An arginine sits in a loop just past the first strand of our target, offering a positive charge, hydrogen-bond donors and a long aliphatic stem. Nearby lie hydrophobic residues on strands and helices. The protein is large ribosomal subunit protein uL23 from a Micrarchaeota archaeon, and the binder is an antibody Fv. Every structure and binding effect here is computed, not measured.

The target sequence is MIIAILRTEKAMNDLMNNKLYFIVDLRATKPQIKEFVEKNFNVKVESVRTHINMRGEKIAIVKLAKDYNANEILDKITIG

The starting Fv is VH: QVQLVQSGAEVKKPGASVKVSCKVSGYTSKFRITHWVRQAPGKGLEWMGGFFKFLDRAIYAQKFQGRVTMTEDTSTDTAYMELSSLRSEDTAVYYCATSNFANVLSGWFDPWGQGTLVTVSS VL: QSVVTQPPSVSAAPGQKVTISCSGSSSNLGTNGFSWYQQLPGTAPKLLIYDNNKRPSGIPDRFSGSKSGTSATLGITGLQTGDEADYYCGTSENVRTLGVFGGGTKLTVL

The predicted pose of the binder on its target:
Amino acid sequence: MIIAILRTEKAMNDLMNNKLYFIVDLRATKPQIKEFVEKNFNVKVESVRTHINMRGEKIAIVKLAKDYNANEILDKITIG
Amino acid sequence: QVQLVQSGAEVKKPGASVKVSCKVSGYTSKFRITHWVRQAPGKGLEWMGGFFKFLDRAIYAQKFQGRVTMTEDTSTDTAYMELSSLRSEDTAVYYCATSNFANVLSGWFDPWGQGTLVTVSS
Amino acid sequence: QSVVTQPPSVSAAPGQKVTISCSGSSSNLGTNGFSWYQQLPGTAPKLLIYDNNKRPSGIPDRFSGSKSGTSATLGITGLQTGDEADYYCGTSENVRTLGVFGGGTKLTVL
Repeated sequence: MIIAILRTEKAMNDLMNNKLYFIVDLRATKPQIKEFVEKNFNVKVESVRTHINMRGEKIAIVKLAKDYNANEILDKITIG
Repeated sequence: QVQLVQSGAEVKKPGASVKVSCKVSGYTSKFRITHWVRQAPGKGLEWMGGFFKFLDRAIYAQKFQGRVTMTEDTSTDTAYMELSSLRSEDTAVYYCATSNFANVLSGWFDPWGQGTLVTVSS
Repeated sequence: QSVVTQPPSVSAAPGQKVTISCSGSSSNLGTNGFSWYQQLPGTAPKLLIYDNNKRPSGIPDRFSGSKSGTSATLGITGLQTGDEADYYCGTSENVRTLGVFGGGTKLTVL
């Protein structure tokens, strides 16, 4: 389902807009991505946008609900 | 703080299998990735694959697809790498090393286990 | 498969500076981070530089890293005999190949 978290300059800048960027399976749908993120990161998702980049990877841009902070979620993941 | 302690050296015959263990201490996050990297005598580092704890799934380097299995026992935080159909060219030191899912494409591994020498000889 | 290339060896006198290059051939390497590892004889690799130019705690500032495009450079100043080791660059190519290492560079301190 989800394969990686992107930490590109654009992805890191969008943390200020409460967004997390993922590489996902090409067959993953927006509802599946939402459910997976909510379950595995214990958050609520406001919206999911997807696109295919020039390397043929499916990118998911996941905006968290206002009660959650994307920066804090990323920090919890990295702290362990 | 974080320690990776690997099982001891092994001597195997061609055609056998080997299973190397790596006990992880002090890294309790479900976002741990445990990688396996081998080094043949006098050679460089070769990535074999990585096991994603929270996905309960491995990704294998293409060269080893079909011969390697990577697993983890969550009750003991012990990772395992099993390599089958051993050949003399599989003689190497096998390292485990960790990364975090949040940094997976940043490409750094820290810390590393002490290494396990596997010798394949007839 | 993507290749990162290092010189096979470098040498310099104690107290001098040396640089070790790591050159990538894939456009994916332009967006991913580079790391550097020191391997003393008979030991496991040790992380020296992560995320192109950052040092983990305990690594002295005479070790430095930089990146330009798909290429990375490790710098070592004030060379000591204890720096004699093999040095590897590492990166990720893509989500299916998370570990890509250079062939290694043997540093000799003369």

Antibody residues carry HC or LC, for heavy or light chain, and are numbered sequentially along each chain. Unprefixed residues, like that arginine, R7, belong to the target. Each mutant is built from and compared with the baseline, the best design so far.

We begin with F to L at HC position 31 and N to T at LC position 28. The phenylalanine rests against F41 and I77, while the asparagine hydrogen-bonds to R55. The pair is predicted to diminish binding sharply, and no reliable pose emerges. Both replacements may fall short of their partners, but we cannot separate their effects.

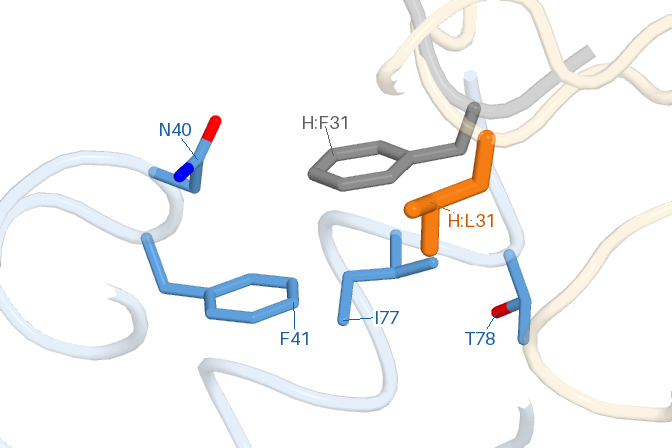
F to L at HC position 31, overlaid on the baseline pose near N40, F41, I77 and T78, with the old side chain gray, the new one orange and the target blue. These views use one predicted model apiece and draw its polar contacts as dashes; a bond that most other predictions lack is treated as absent in the text.

Now take V to I at LC position 95, where valine nestles against I3 and I23. This mutant scores far below the baseline and has no trustworthy placement. Isoleucine adds just one methylene, suggesting there is little spare room against the strands.

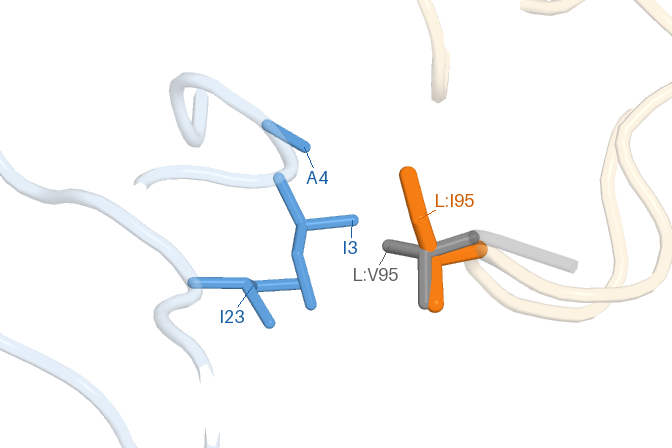
V to I at LC position 95, with I3, A4 and I23.

In CDR-H1, a serine touches G80, the last residue of the target sequence. S to E at HC position 29 is strongly disfavored by the calculation. The pose is uncertain, though a longer, acidic side chain might be repelled by the terminal carboxylate.

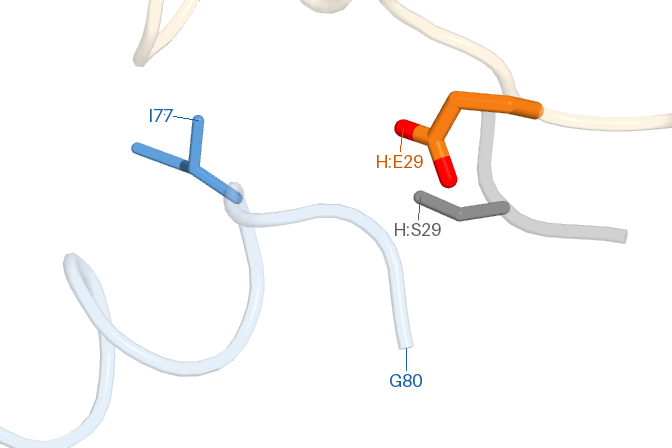
S to E at HC position 29, with I77 and G80.

Moving to CDR-H3, we try N to Y at HC position 100, whose amide hydrogen-bonds to the I77 backbone. The substitution is expected to reduce affinity. There is no dependable model to inspect, but a bulky phenol probably cannot reproduce that close polar contact.

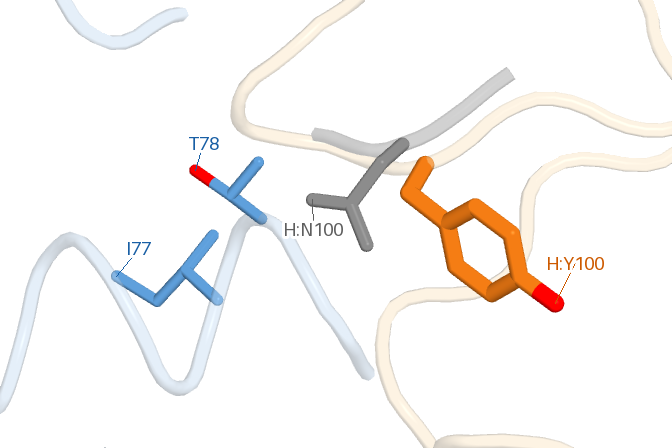
N to Y at HC position 100, with I77 and T78.

Next is L to R at HC position 105, where leucine lies against A4. It is predicted to be highly deleterious, leaving the docking unresolved. A charge is plausibly a poor substitute for a leucine fitted to this nonpolar spot.

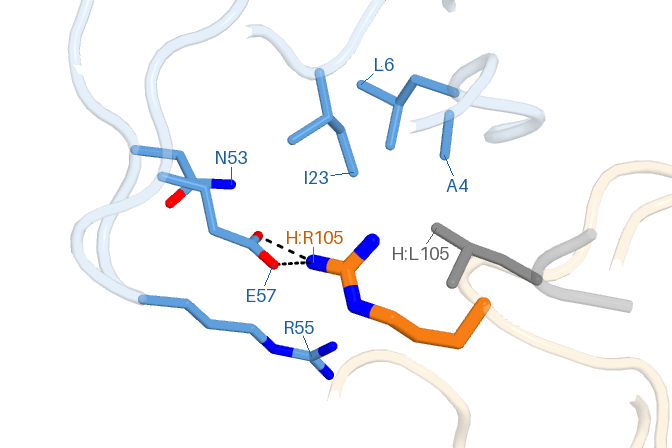
L to R at HC position 105, with A4, L6, I23, N53, R55 and E57.

Another mutant combines L to F at HC position 105 with N to S at HC position 103. The leucine covers A4, and the asparagine leans on R7 and hydrogen-bonds to it. The calculation heavily disfavors the combination and finds no convincing pose. The ring may crowd the strand, or serine may miss R7.

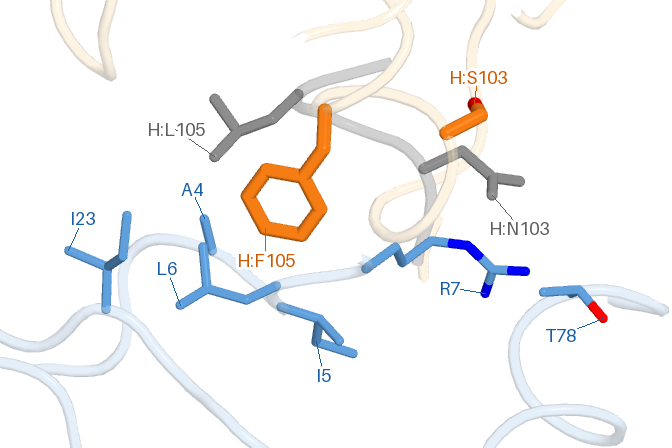
L to F at HC position 105 and N to S at HC position 103, overlaid on the baseline pose near A4, L6, R7 and T78.

Consider N to P at HC position 100 with F to V at HC position 101. These replace the hydrogen-bond partner of I77 and a ring spanning I2 through I5. Predicted binding is greatly diminished, with no credible pose. Proline restricts the backbone and valine has little reach, so either could upset the loop.

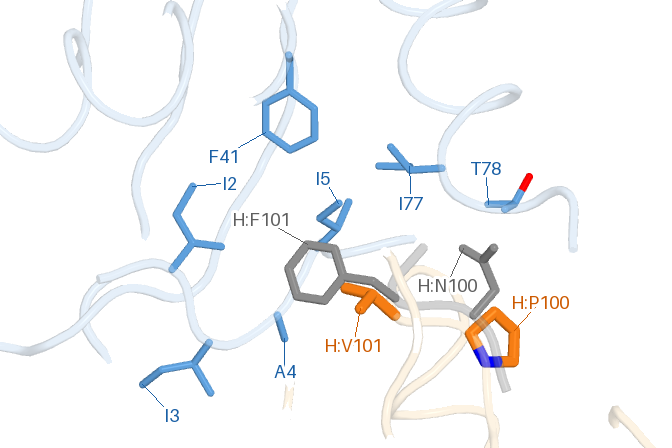
N to P at HC position 100 and F to V at HC position 101, with I2 through I5, I77 and T78.

Over in CDR-H2, we have F to L at HC position 54, where the ring contacts the helical residue F36. This one is predicted to boost binding and becomes the baseline. Leucine keeps F36 and also reaches N40, against which HC K30 now settles too. A smaller, branched side chain seems to fit this helix more comfortably.

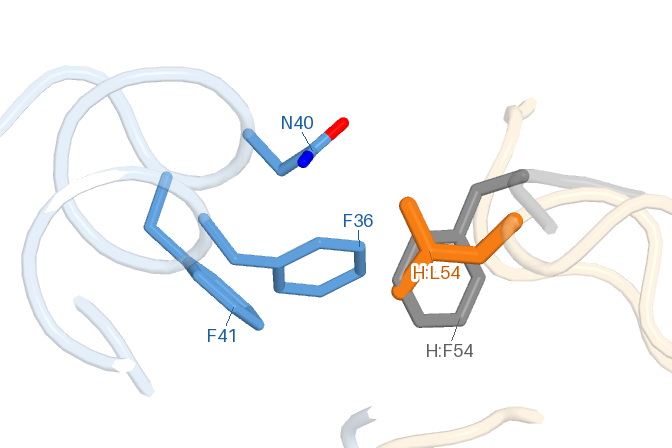
F to L at HC position 54, with F36, N40 and F41.

On that background come K to F at HC position 30 and L to V at HC position 105. Lysine hydrogen-bonds to the N40 backbone, and leucine sits on A4. The mutant scores well below the baseline, by a large margin, and cannot be placed with confidence. Losing the lysine's amine or shortening the leucine could each be responsible.

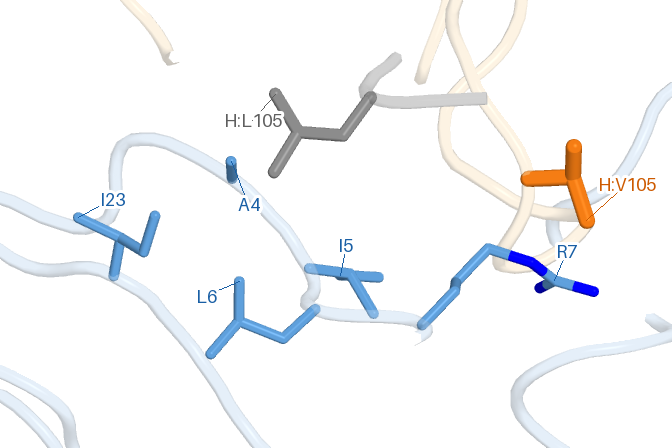
L to V at HC position 105, overlaid on the baseline pose near A4, L6, R7 and I23.

What about N to L at HC position 103, which removes a hydrogen-bond partner of R7? The substitution is predicted to be neutral, so asparagine stays. Leucine lies against R7 and T78, and that nonpolar contact may make up for the lost bond.

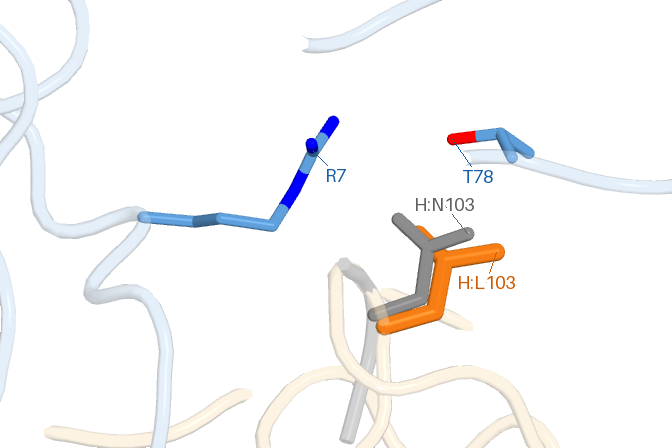
N to L at HC position 103, with R7 and T78.

Now we pair F to Y at HC position 52 with D to I at LC position 51. The phenylalanine only grazes I3, and the aspartate has no stable target contact. Together they are expected to enhance affinity greatly, and both carry forward. Tyrosine rests on I3 and hydrogen-bonds to its backbone, while isoleucine lies against R7. Elsewhere, HC K30 gains a hydrogen bond to N40, the HC A102 backbone gains one to R7, and HC W108 meets T78. The hydroxyl may anchor the strand while isoleucine covers the arginine's stem, but neither is tested alone.

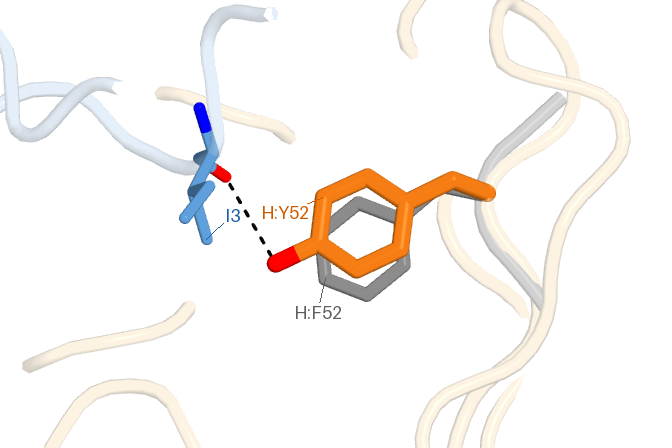
F to Y at HC position 52, with I3.

In this baseline, HC F101 touches I2 and I5 and makes a backbone-to-backbone hydrogen bond with I5. F to N at HC position 101 scores about level and is not kept. The I5 bond survives, and asparagine bonds to the I3 backbone as HC Y52 lets go of it. HC L55 shifts from F36 to M1 and I3. These exchanges apparently cancel, suggesting that the ring is dispensable.

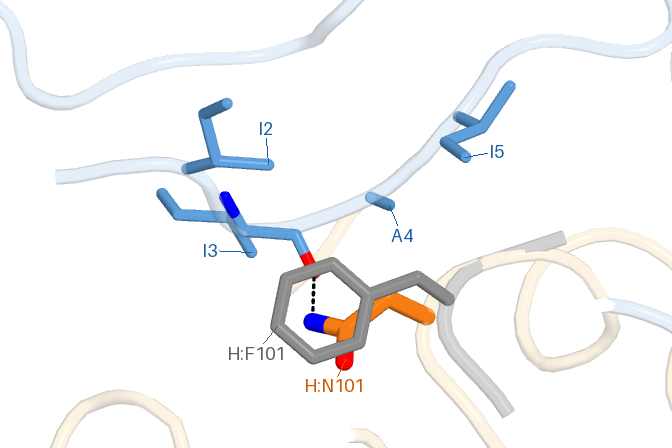
F to N at HC position 101, with I2, I3, A4 and I5.

Next door is A to L at HC position 102. Alanine touches I77 and bonds to R7 through its backbone. The calculation disfavors this substitution strongly. Leucine retains both interactions and adds I5 and F41, while HC L55 leaves F36. The added contacts don't explain the result, though the larger side chain may strain a tight space.

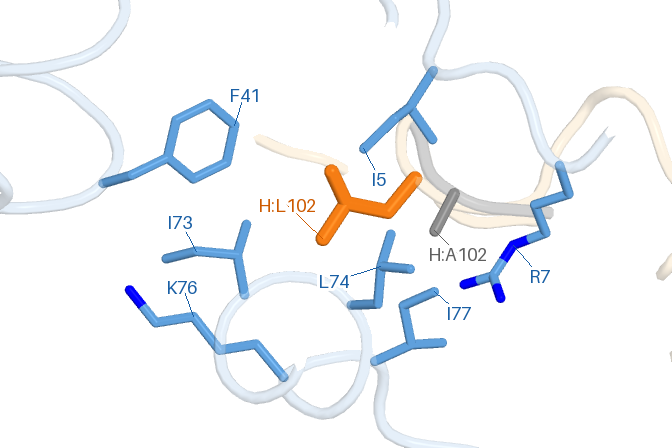
A to L at HC position 102, with I5, R7, F41, L74 and I77.

We turn to N to S at HC position 100 with S to R at HC position 106. The asparagine bonds to and rests on I77, while the serine just brushes R7. A large reduction in affinity is expected. The new serine scarcely reaches I77 or T78, and the new arginine puts positive charge beside R7. Hydrogen bonds from HC K30 to N40 and from LC N32 to the R7 backbone disappear, as does the HC W108 contact with T78. Lost anchoring and repulsion could both contribute.

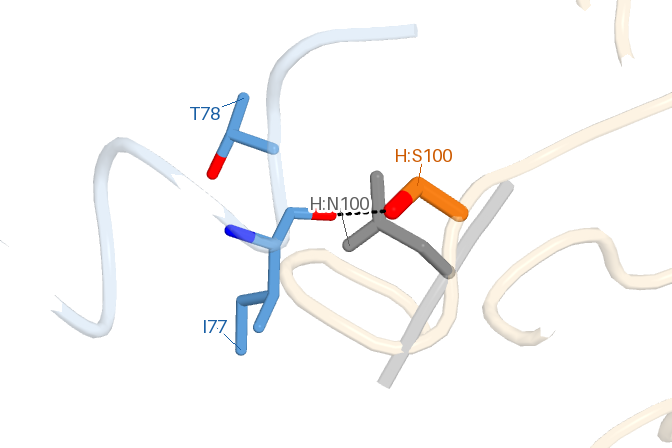
N to S at HC position 100, with I77 and T78.

S to G at HC position 106 strips away that same lightly touching serine. This is predicted to be deleterious. Glycine makes no lasting target contact, and HC K30 loses a hydrogen bond to N40. Perhaps serine helps hold the loop's shape, which glycine would loosen.

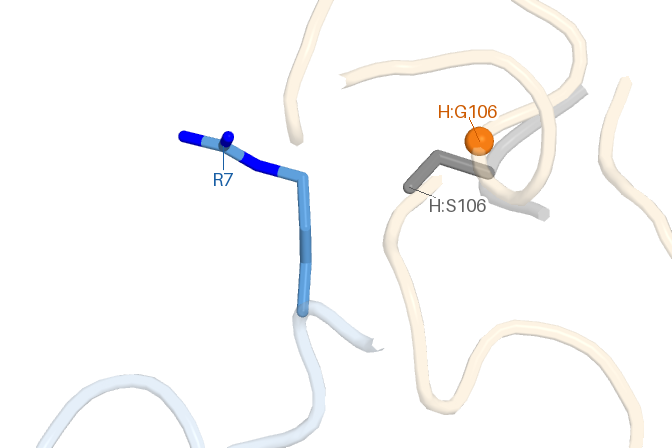
S to G at HC position 106, with R7.

Then comes W to E at HC position 108, where tryptophan leans on T78. Predicted binding is essentially unchanged, and the baseline stands. Glutamate finds no steady partner and HC L55 leaves F36, but HC N100 picks up T78. The tryptophan contact therefore looks replaceable.

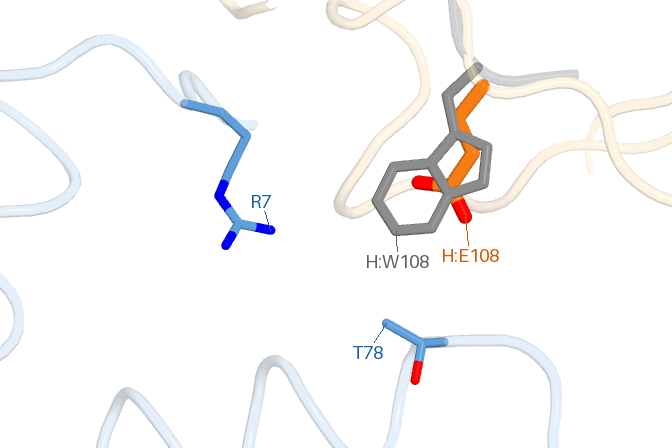
W to E at HC position 108, with R7 and T78.

Back in CDR-H2, we combine L to F at HC position 54 with R to G at HC position 57. Leucine touches F36 and N40, and arginine skims M1, I3 and D25. The mutant scores below the baseline. The restored ring only grazes I2, glycine has no stable contact, and HC K30 and HC Y52 lose their bonds to the target backbone. This fits the earlier preference for leucine, although removing arginine may also matter.

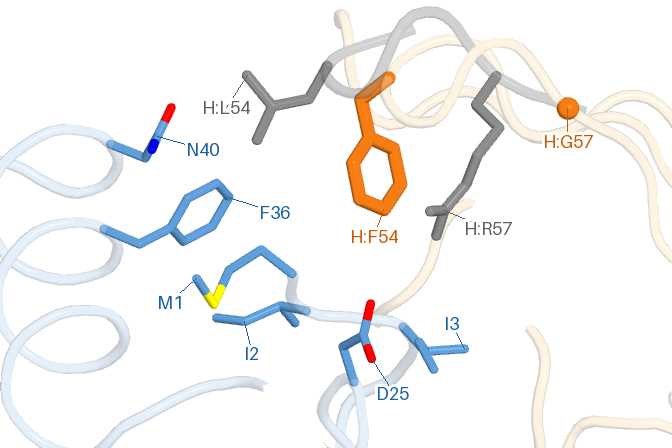
L to F at HC position 54 and R to G at HC position 57, with M1, I2, I3, D25, F36 and N40.

Take F to L at HC position 101, again replacing the residue that touches I2 and pairs with the I5 backbone. The substitution is predicted to be beneficial and is kept. Leucine preserves the backbone bond and contact with I5 but gives up I2, while HC L54 loses N40 and HC L55 loses F36. Those losses don't account for the gain; a compact hydrophobic side chain may simply sit more easily against the strand.

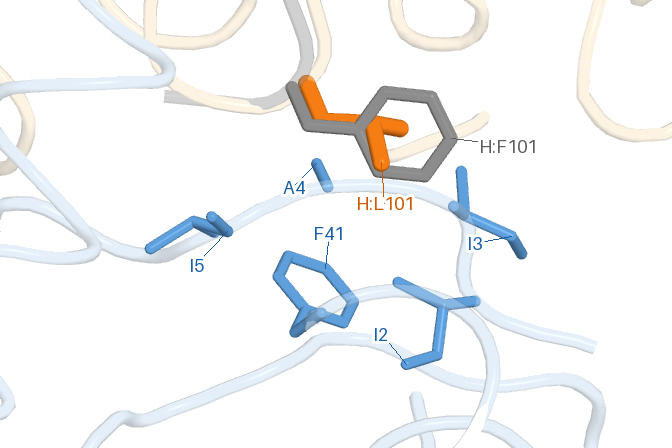
F to L at HC position 101, with I2, I3, A4, I5 and F41.

That mutant is the best overall, scoring far above the start with a confidently modelled interface. It carries HC Y52, HC L54, HC L101 and LC I51.

Its sequence is VH: QVQLVQSGAEVKKPGASVKVSCKVSGYTSKFRITHWVRQAPGKGLEWMGGFYKLLDRAIYAQKFQGRVTMTEDTSTDTAYMELSSLRSEDTAVYYCATSNLANVLSGWFDPWGQGTLVTVSS VL: QSVVTQPPSVSAAPGQKVTISCSGSSSNLGTNGFSWYQQLPGTAPKLLIYINNKRPSGIPDRFSGSKSGTSATLGITGLQTGDEADYYCGTSENVRTLGVFGGGTKLTVL

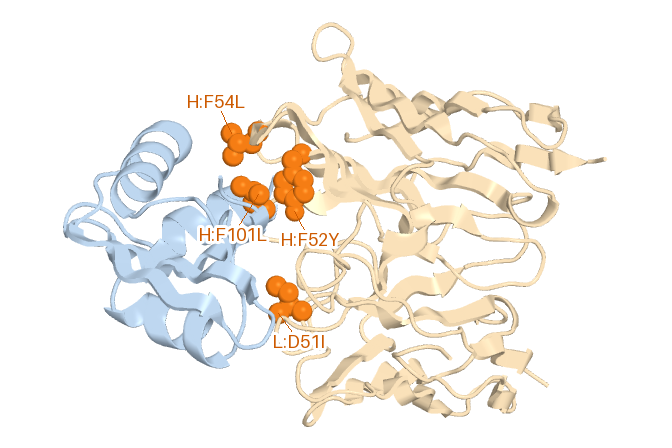
The final complex, with the target pale blue, the binder pale orange and side chains that differ from the start as orange spheres.

So what does this target want? Along its first strand, the predictions favor backbone hydrogen bonds and closely fitted hydrophobic groups: HC L101 paired with I5, HC L105 on A4 and L6, and LC V95 on I3 and I23. They favor HC Y52 at the I3 backbone together with nonpolar LC I51 against R7.

On the helices, they favor HC L54 on F36, a compact amide at HC N100 and a small HC A102 beside I77. Designs that do well also retain HC K30 at N40 and HC F31 on F41 and I77, with HC R57 forming a salt bridge to D25 in the final model, although none of these is tested alone. HC positions 103 and 108 appear more tolerant.

The predictions argue against extra bulk at HC positions 100 and 102 or LC position 95, glutamate near G80, arginine at HC position 105, glycine at HC position 106 and probably positive charge beside R7. Above all, they favor a close fit over simply touching more of the target.